Variants of a minibinder against a Flavobacteriaceae DDE-type integrase

The target is a DDE-type integrase/transposase/recombinase from Flavobacteriaceae.

Target sequence: MTRVKQPLETPKVLNECWSMDFMSDLLTDGRKVRVFNVLDDCNRKAIAIEAGLRYPTRAVMETLENLKQEIGTPKYIRSDNGSEFISKTFVNWCEKNFIEIKYT

Starting binder: HKKKLKKLAKKFKDLMAKNGLSSPADKFFKDLMKAFPKGDVKGIIKVGLKFIVTIYDSVHKNKKDKKEAEKVFKKITKLALKITKVLLQ

The predicted pose of the binder on its target:
Amino acid sequence: MTRVKQPLETPKVLNECWSMDFMSDLLTDGRKVRVFNVLDDCNRKAIAIEAGLRYPTRAVMETLENLKQEIGTPKYIRSDNGSEFISKTFVNWCEKNFIEIKYT
Amino acid sequence: HKKKLKKLAKKFKDLMAKNGLSSPADKFFKDLMKAFPKGDVKGIIKVGLKFIVTIYDSVHKNKKDKKEAEKVFKKITKLALKITKVLLQ
């Protein structure tokens, strides 16, 4: 009987697991500045950093598609932001590319 | 890439100086240099985010035309994020 209930280990190779995150803050005019970042968990280097005043799902998908064309796709994507990354568009894109989503 | 960072830094500093914002530009690089040796990716991104928020007020104080202020703000933001990204590659 094997009891394996632990978080993913640090990947040993590039493009195995990406971590996605948003950081945000408010401008004085009330608009939200959002920074979308994607890190490769193997070396903790940022493979994408993009910012916008709205940064909708379409912009997230554009960023991910550009990464796919430049460096390929990972086996896993980890996300700290639940509802923002549970769009049907994101989930379908991951399924099409054989990517397993790991929510934290 | 030192060479890519050098080019971006020059463009950024020139743009900031043209807009009377050399002091904020110097602070941005000072904060990056403080954060970079720690290897803290989120810390470096936060420096970029904090700079963007701070410069918004400075740019809009310096420009009477709201449309021009917005154009300048977007240009500065784009360069600042490119610099931040290069530091993290």

All structures here are computer models, and effects on binding are predicted from them, not measured.

In this binder, tyrosine in place of Ile45 with arginine in place of Leu49 is predicted to reduce binding sharply. Both original residues lie on helix 3: Ile45 against the target's Met23, Asn37 and Ile49, and Leu49 across its Met23, Ser24, Asp25, Val33 and Val35. The variant has no reliable bound arrangement. Either bulk or charge could disrupt this largely nonpolar patch.

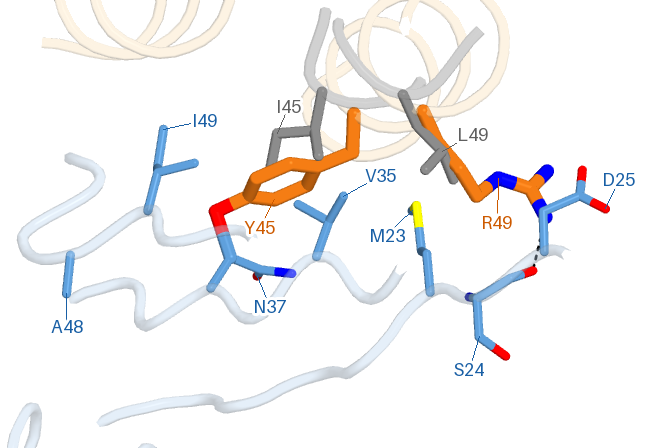
Tyr45 and Arg49 near target Met23, Val35 and Ile49, with old side chains gray, new ones orange and target residues blue. The close-ups each come from a single predicted structure, whose polar contacts are dashed; the text counts only contacts that most of the models share.

Serine in place of Asp57 — predicted call: no difference. Asp57, on helix 3, hydrogen-bonds to the target's loop residue Thr28, whereas serine only grazes it. That bond appears dispensable.

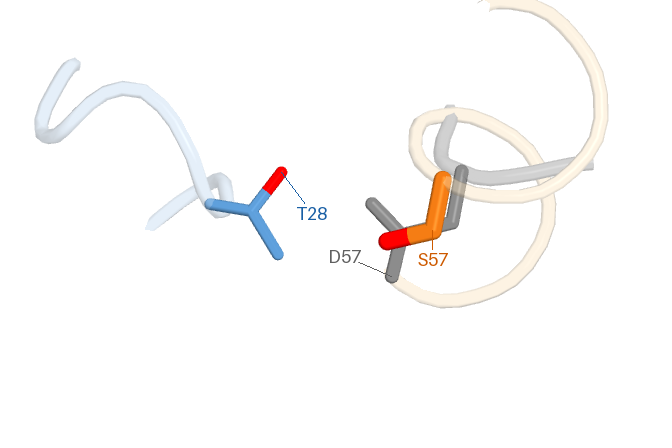
Serine in place of Asp57, beside target Thr28.

Once proline is adopted in place of Asp57, the binder is expected to hold the target more tightly. Proline rests against target Thr28 without the hydrogen bond, and binder Glu70 now lies near the like-charged target Asp29. A nonpolar ring may suit threonine's methyl group, though the contacts do not fully explain the gain. This variant becomes the parent sequence.

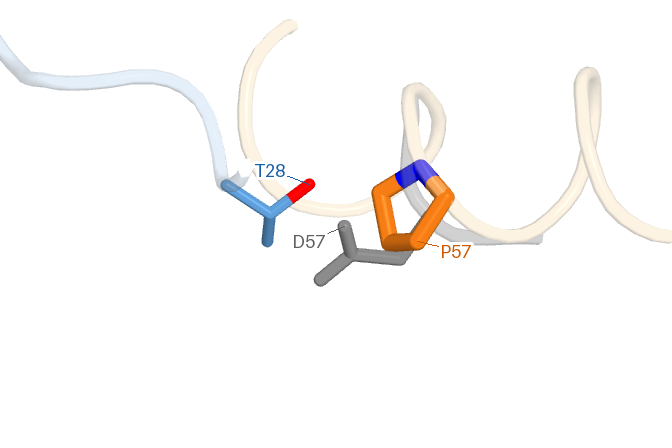
Proline in place of Asp57, beside target Thr28.

With tyrosine in place of Lys42 and glutamate in place of Leu81, predicted affinity falls steeply. Lys42, on helix 3, forms a salt bridge with target Asp21 and lies against Met23, while Leu81, on helix 4, covers target Ala51. The variant cannot be placed with confidence, and either the lost charge pair or an acid on a nonpolar spot could be responsible.

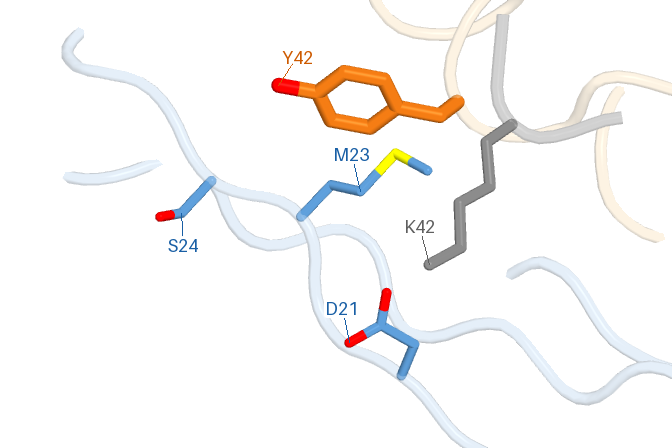
Tyrosine in place of Lys42, overlaid on the earlier design's pose near target Asp21 and Met23.

Alanine in place of Leu49 with glutamate in place of Gln89 is predicted to weaken binding greatly. No dependable complex emerges. The binder's terminal Gln89 only brushes target Lys45 and Ala46, so the likelier cause is the loss of leucine's broad coverage, although the mutations are not separated.

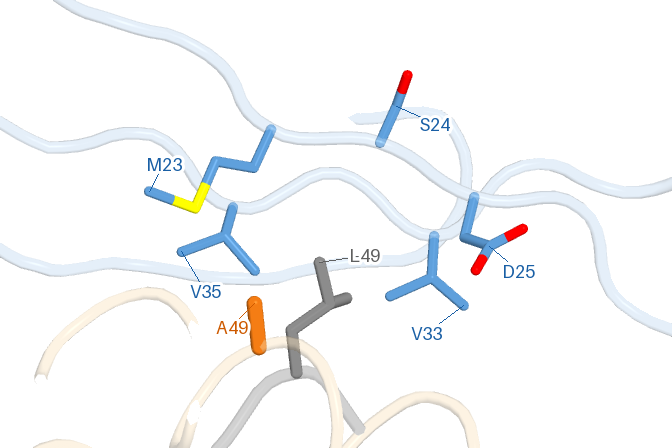
Alanine in place of Leu49, near target Met23, Val33 and Val35.

Lysine in place of Leu49 and arginine in place of Leu88 — predicted call: far worse. Leu88, on helix 4, normally sits on target Ala46, close to the basic Arg44 and Lys45. Both mutations put charge where leucine meets nonpolar surface, which may be why no convincing binding mode remains.

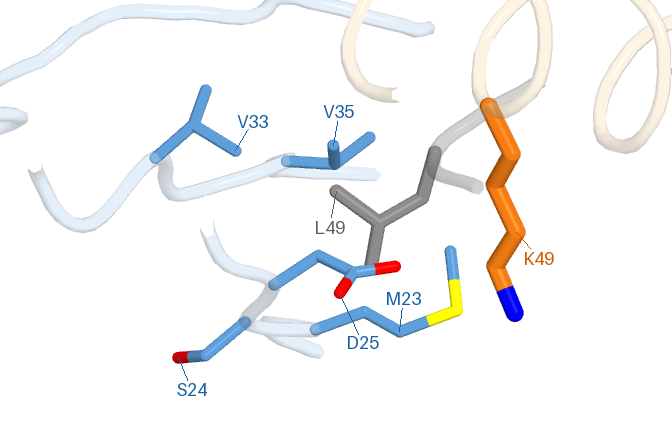
Lysine in place of Leu49, near target Met23, Asp25 and Val35.

Once isoleucine stands in place of Leu88, the modelled binder holds the target more loosely. Isoleucine keeps the contact with target Ala46, makes a backbone hydrogen bond to it and reaches target Ile49, while binder Lys50 loses its salt bridge to target Asp25. The local contacts do not explain the decline.

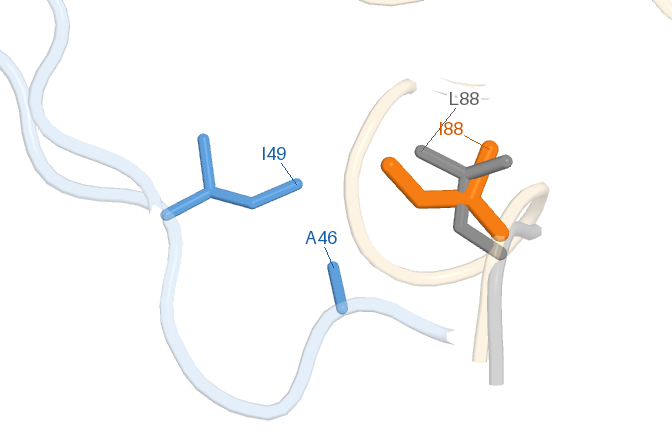
Isoleucine in place of Leu88, beside target Ala46 and Ile49.

With phenylalanine in place of Tyr56, computed affinity holds steady. This helix 3 ring still lies against target Leu27 and Asp29, but the hydrogen bonds to Asp29 and Arg31 are gone. The hydroxyl seems to add little.

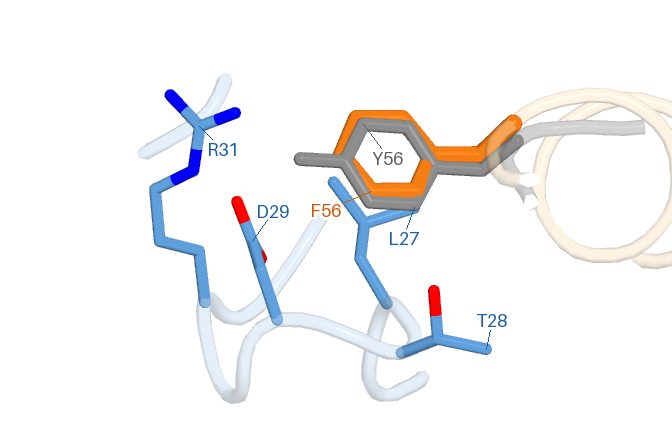
Phenylalanine in place of Tyr56, near target Leu27, Asp29 and Arg31.

In this binder, tryptophan in place of Ile45 with isoleucine in place of Tyr56 is predicted to reduce binding severely. The variant finds no reliable position on the target. Tryptophan may be too large for the space among target Met23, Asn37 and Ile49, but losing the ring beside Leu27 could also matter.

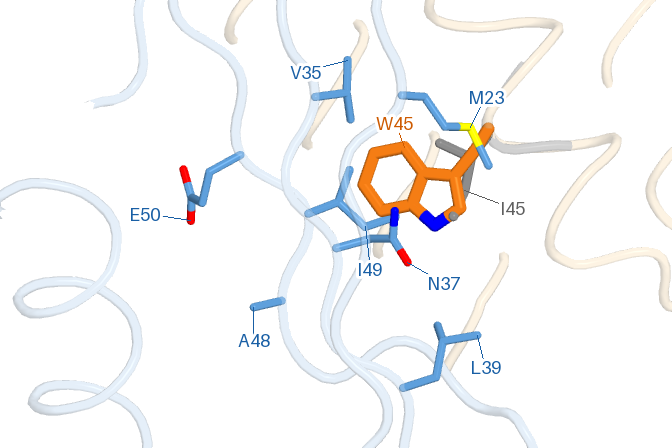
Tryptophan in place of Ile45, overlaid on the earlier design's pose near target Met23, Asn37 and Ile49.

Tyrosine in place of Lys42 and lysine in place of Thr77 — predicted call: far worse. Tyrosine loses the salt bridge to target Asp21 and only skims the surrounding residues. Position 77, on helix 4, hardly meets target Ala51 before or after. Binder Ile45 also leaves target Ile49, and binder Phe73 leaves target Leu27, suggesting a wider loosening that cannot be assigned to either mutation.

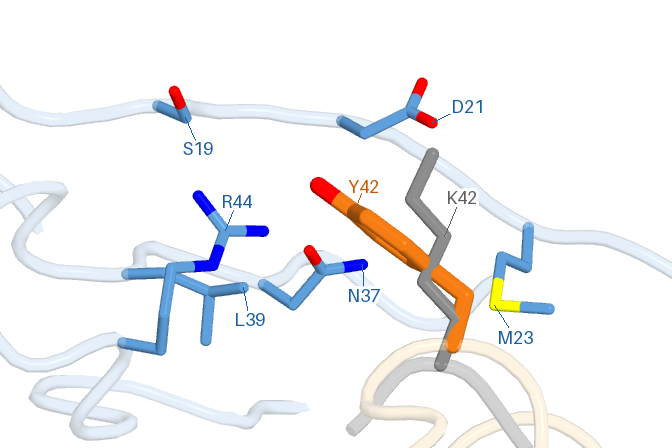
Tyrosine in place of Lys42, near target Asp21, Met23 and Leu39.

Once the binder takes arginine in place of Lys46 and tryptophan in place of Phe73, it is predicted to bind more tightly. On helix 3, arginine settles against target Met23, which lysine scarcely reached. On helix 4, tryptophan extends phenylalanine's contact with target Leu27 to Val33 and Leu53. Binder Val53 gains target Leu27 and Val33, and binder Leu81 gains target Glu50, although the Lys50 salt bridge is lost. Fuller nonpolar coverage plausibly explains the gain, and both mutations enter the parent sequence.

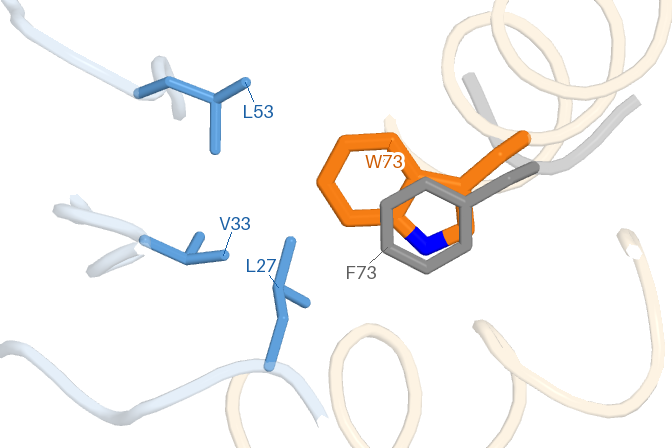
Tryptophan in place of Phe73, near target Leu27, Val33 and Leu53.

Histidine in place of Tyr56 leaves predicted affinity about level. The smaller ring keeps target Leu27 and the hydrogen bond to Arg31 but gives up Asp29, and binder Pro57 slips off target Thr28. As with phenylalanine, a ring against Leu27 appears sufficient.

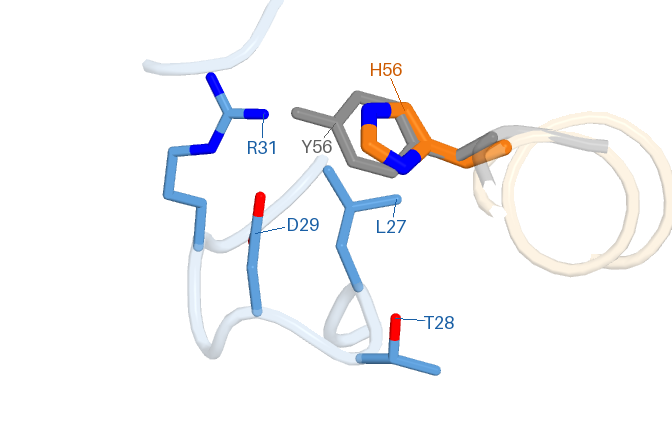
Histidine in place of Tyr56, near target Leu27, Asp29 and Arg31.

Tyrosine in place of Leu88 is not expected to alter binding. It leaves target Ala46 and only brushes Arg44 and Lys45. The Ala46 contact therefore looks optional, and why isoleucine fares worse remains unclear.

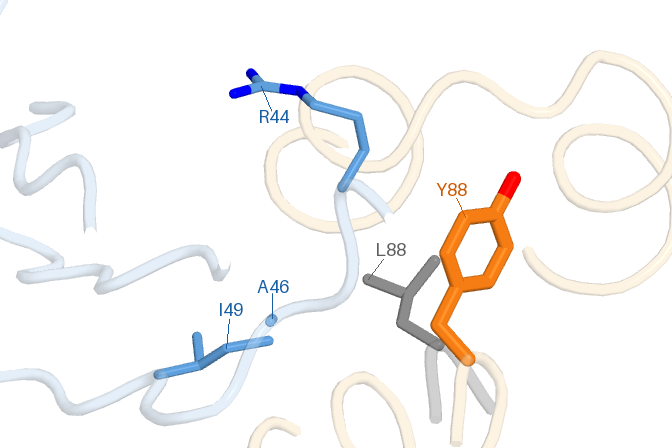
Tyrosine in place of Leu88, near target Arg44 and Ala46.

Glutamine in place of Lys85 — predicted call: no difference. Lys85, on helix 4, lies along target Ala48 and Ile49. Glutamine adds contact with Ala46 and hydrogen bonds to the target backbone at Ile47 and Ile49, and the binder's Lys50 salt bridge returns. The new bonds may only repay the cost of taking polar groups out of water.

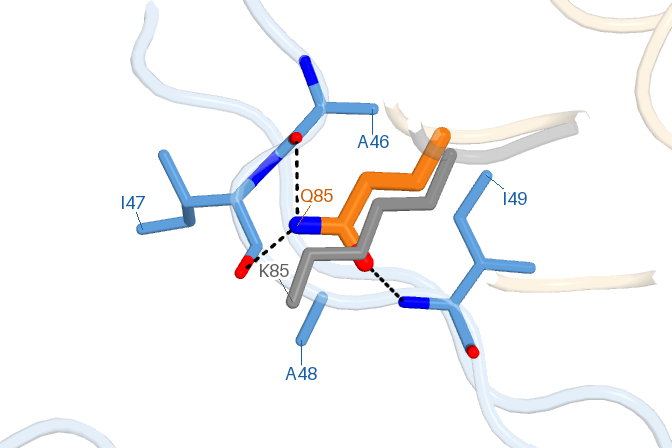
Glutamine in place of Lys85, along target Ala46 to Ile49.

Once serine is adopted in place of Glu70, the modelled binder binds much as before. This helix 4 position loses both its salt bridge to target Arg31 and its closeness to the like-charged Asp29, effects that may cancel. Binder Ile52 gains target Val33, while Pro57 loses Thr28.

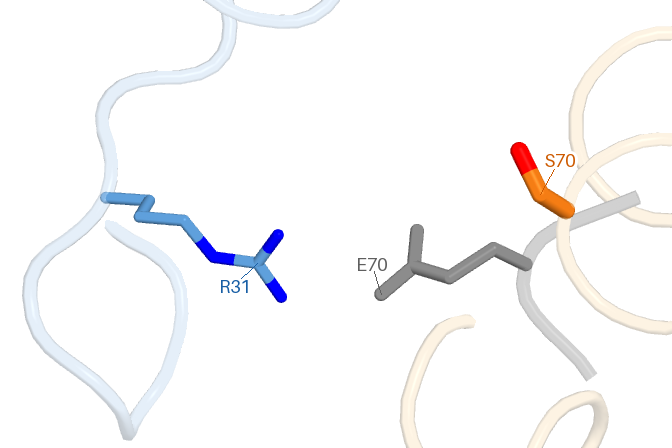
Serine in place of Glu70, near target Arg31.

With serine in place of His1 and valine in place of Lys85, computed affinity holds steady. Position 1 makes no lasting contact either way. Valine touches target Ala46 and Ile49 but gives up Ala48, and binder Val53 loses target Leu27 and Val33. Valine may be too short to improve on lysine.

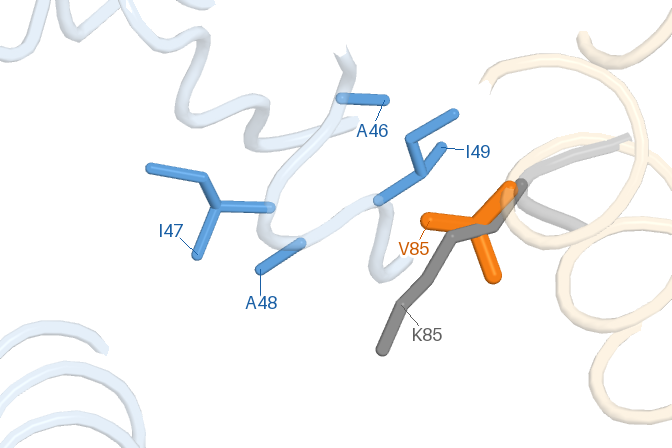
Valine in place of Lys85, along target Ala46 to Ile49.

In this binder, serine in place of His1 with leucine in place of Lys85 is predicted to boost binding. Leucine spans target Ala46, Ile47, Ala48 and Ile49, although binder Val53 loses target Val33. Ser1 again makes no lasting contact and is shared with the valine variant, so leucine's longer nonpolar reach is the likely source of the gain. Both mutations join the parent sequence.

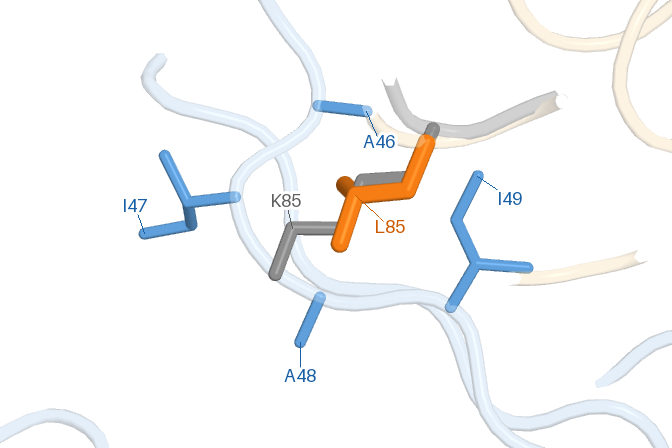
Leucine in place of Lys85, along target Ala46 to Ile49.

Alanine in place of Ile45 and tyrosine in place of Leu85 — predicted call: far worse. Alanine keeps only target Met23 and tyrosine only Ile47, so both abandon target Ile49. Binder Leu81 also loses target Ile49 and Glu50, and Lys42 loses Leu39, though binder Leu49 gains Val33. Uncovering the target's Ile49 is a plausible cause, with neither mutation isolated.

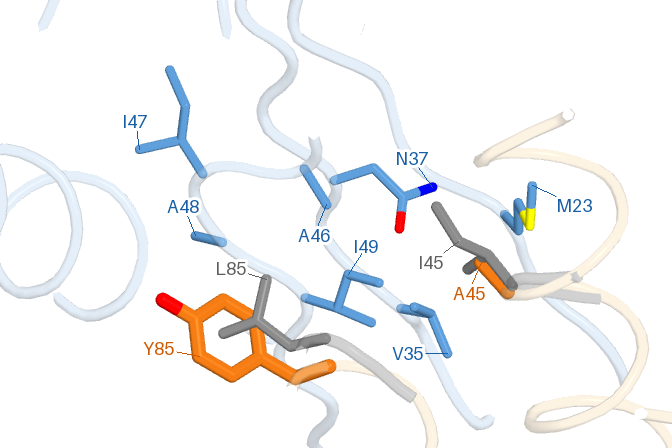
Ala45 and Tyr85 in place of isoleucine and leucine, near target Met23, Ile47 and Ile49.

Once methionine stands in place of Lys42, the binder is expected to bind as before. It keeps target Met23 but loses Leu39 and the salt bridges to Asp21 and Asp80. Charge here thus seems unnecessary, and the earlier Tyr42 results more likely reflect the ring's shape or the accompanying mutations.

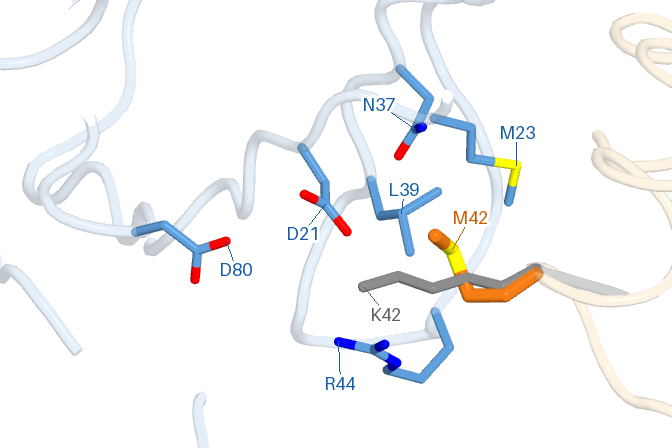
Methionine in place of Lys42, near target Asp21, Met23 and Asp80.

The best design carries Ser1, Arg46, Pro57, Trp73 and Leu85. Its interface is modelled with confidence, and it is predicted to bind far better than the starting binder.

Final binder: SKKKLKKLAKKFKDLMAKNGLSSPADKFFKDLMKAFPKGDVKGIIRVGLKFIVTIYPSVHKNKKDKKEAEKVWKKITKLALKITLVLLQ

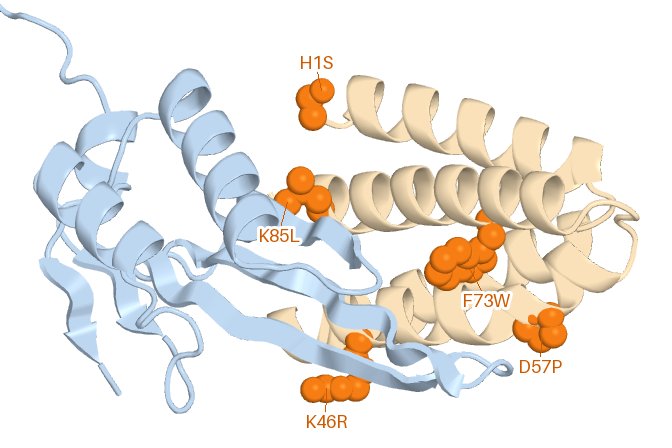
The final complex, with the target pale blue, the binder pale orange and side chains that differ from the start as orange spheres.

The predictions favor well-fitted nonpolar side chains from helices 3 and 4 against the target's strands. Keep binder Ile45 and Leu49 over target Met23, Val35 and Ile49, and Leu81 over target Ala51: every variant replacing one fares far worse, though always with a second mutation. They favor leucine at binder position 85 along target Ala46 to Ile49, proline at 57 against target Thr28, and Trp73 together with Arg46, covering target Leu27, Val33, Leu53 and Met23. Binder position 56 accepts various aromatic rings, and 42 a long, flexible chain, charged or not. The hydrogen bonds and salt bridges tested add little to predicted affinity. The models argue against isoleucine at 88 and, less directly, against charge at 49 or 81, alanine at 45 or 49, and bulky rings at 42, 45 or 85.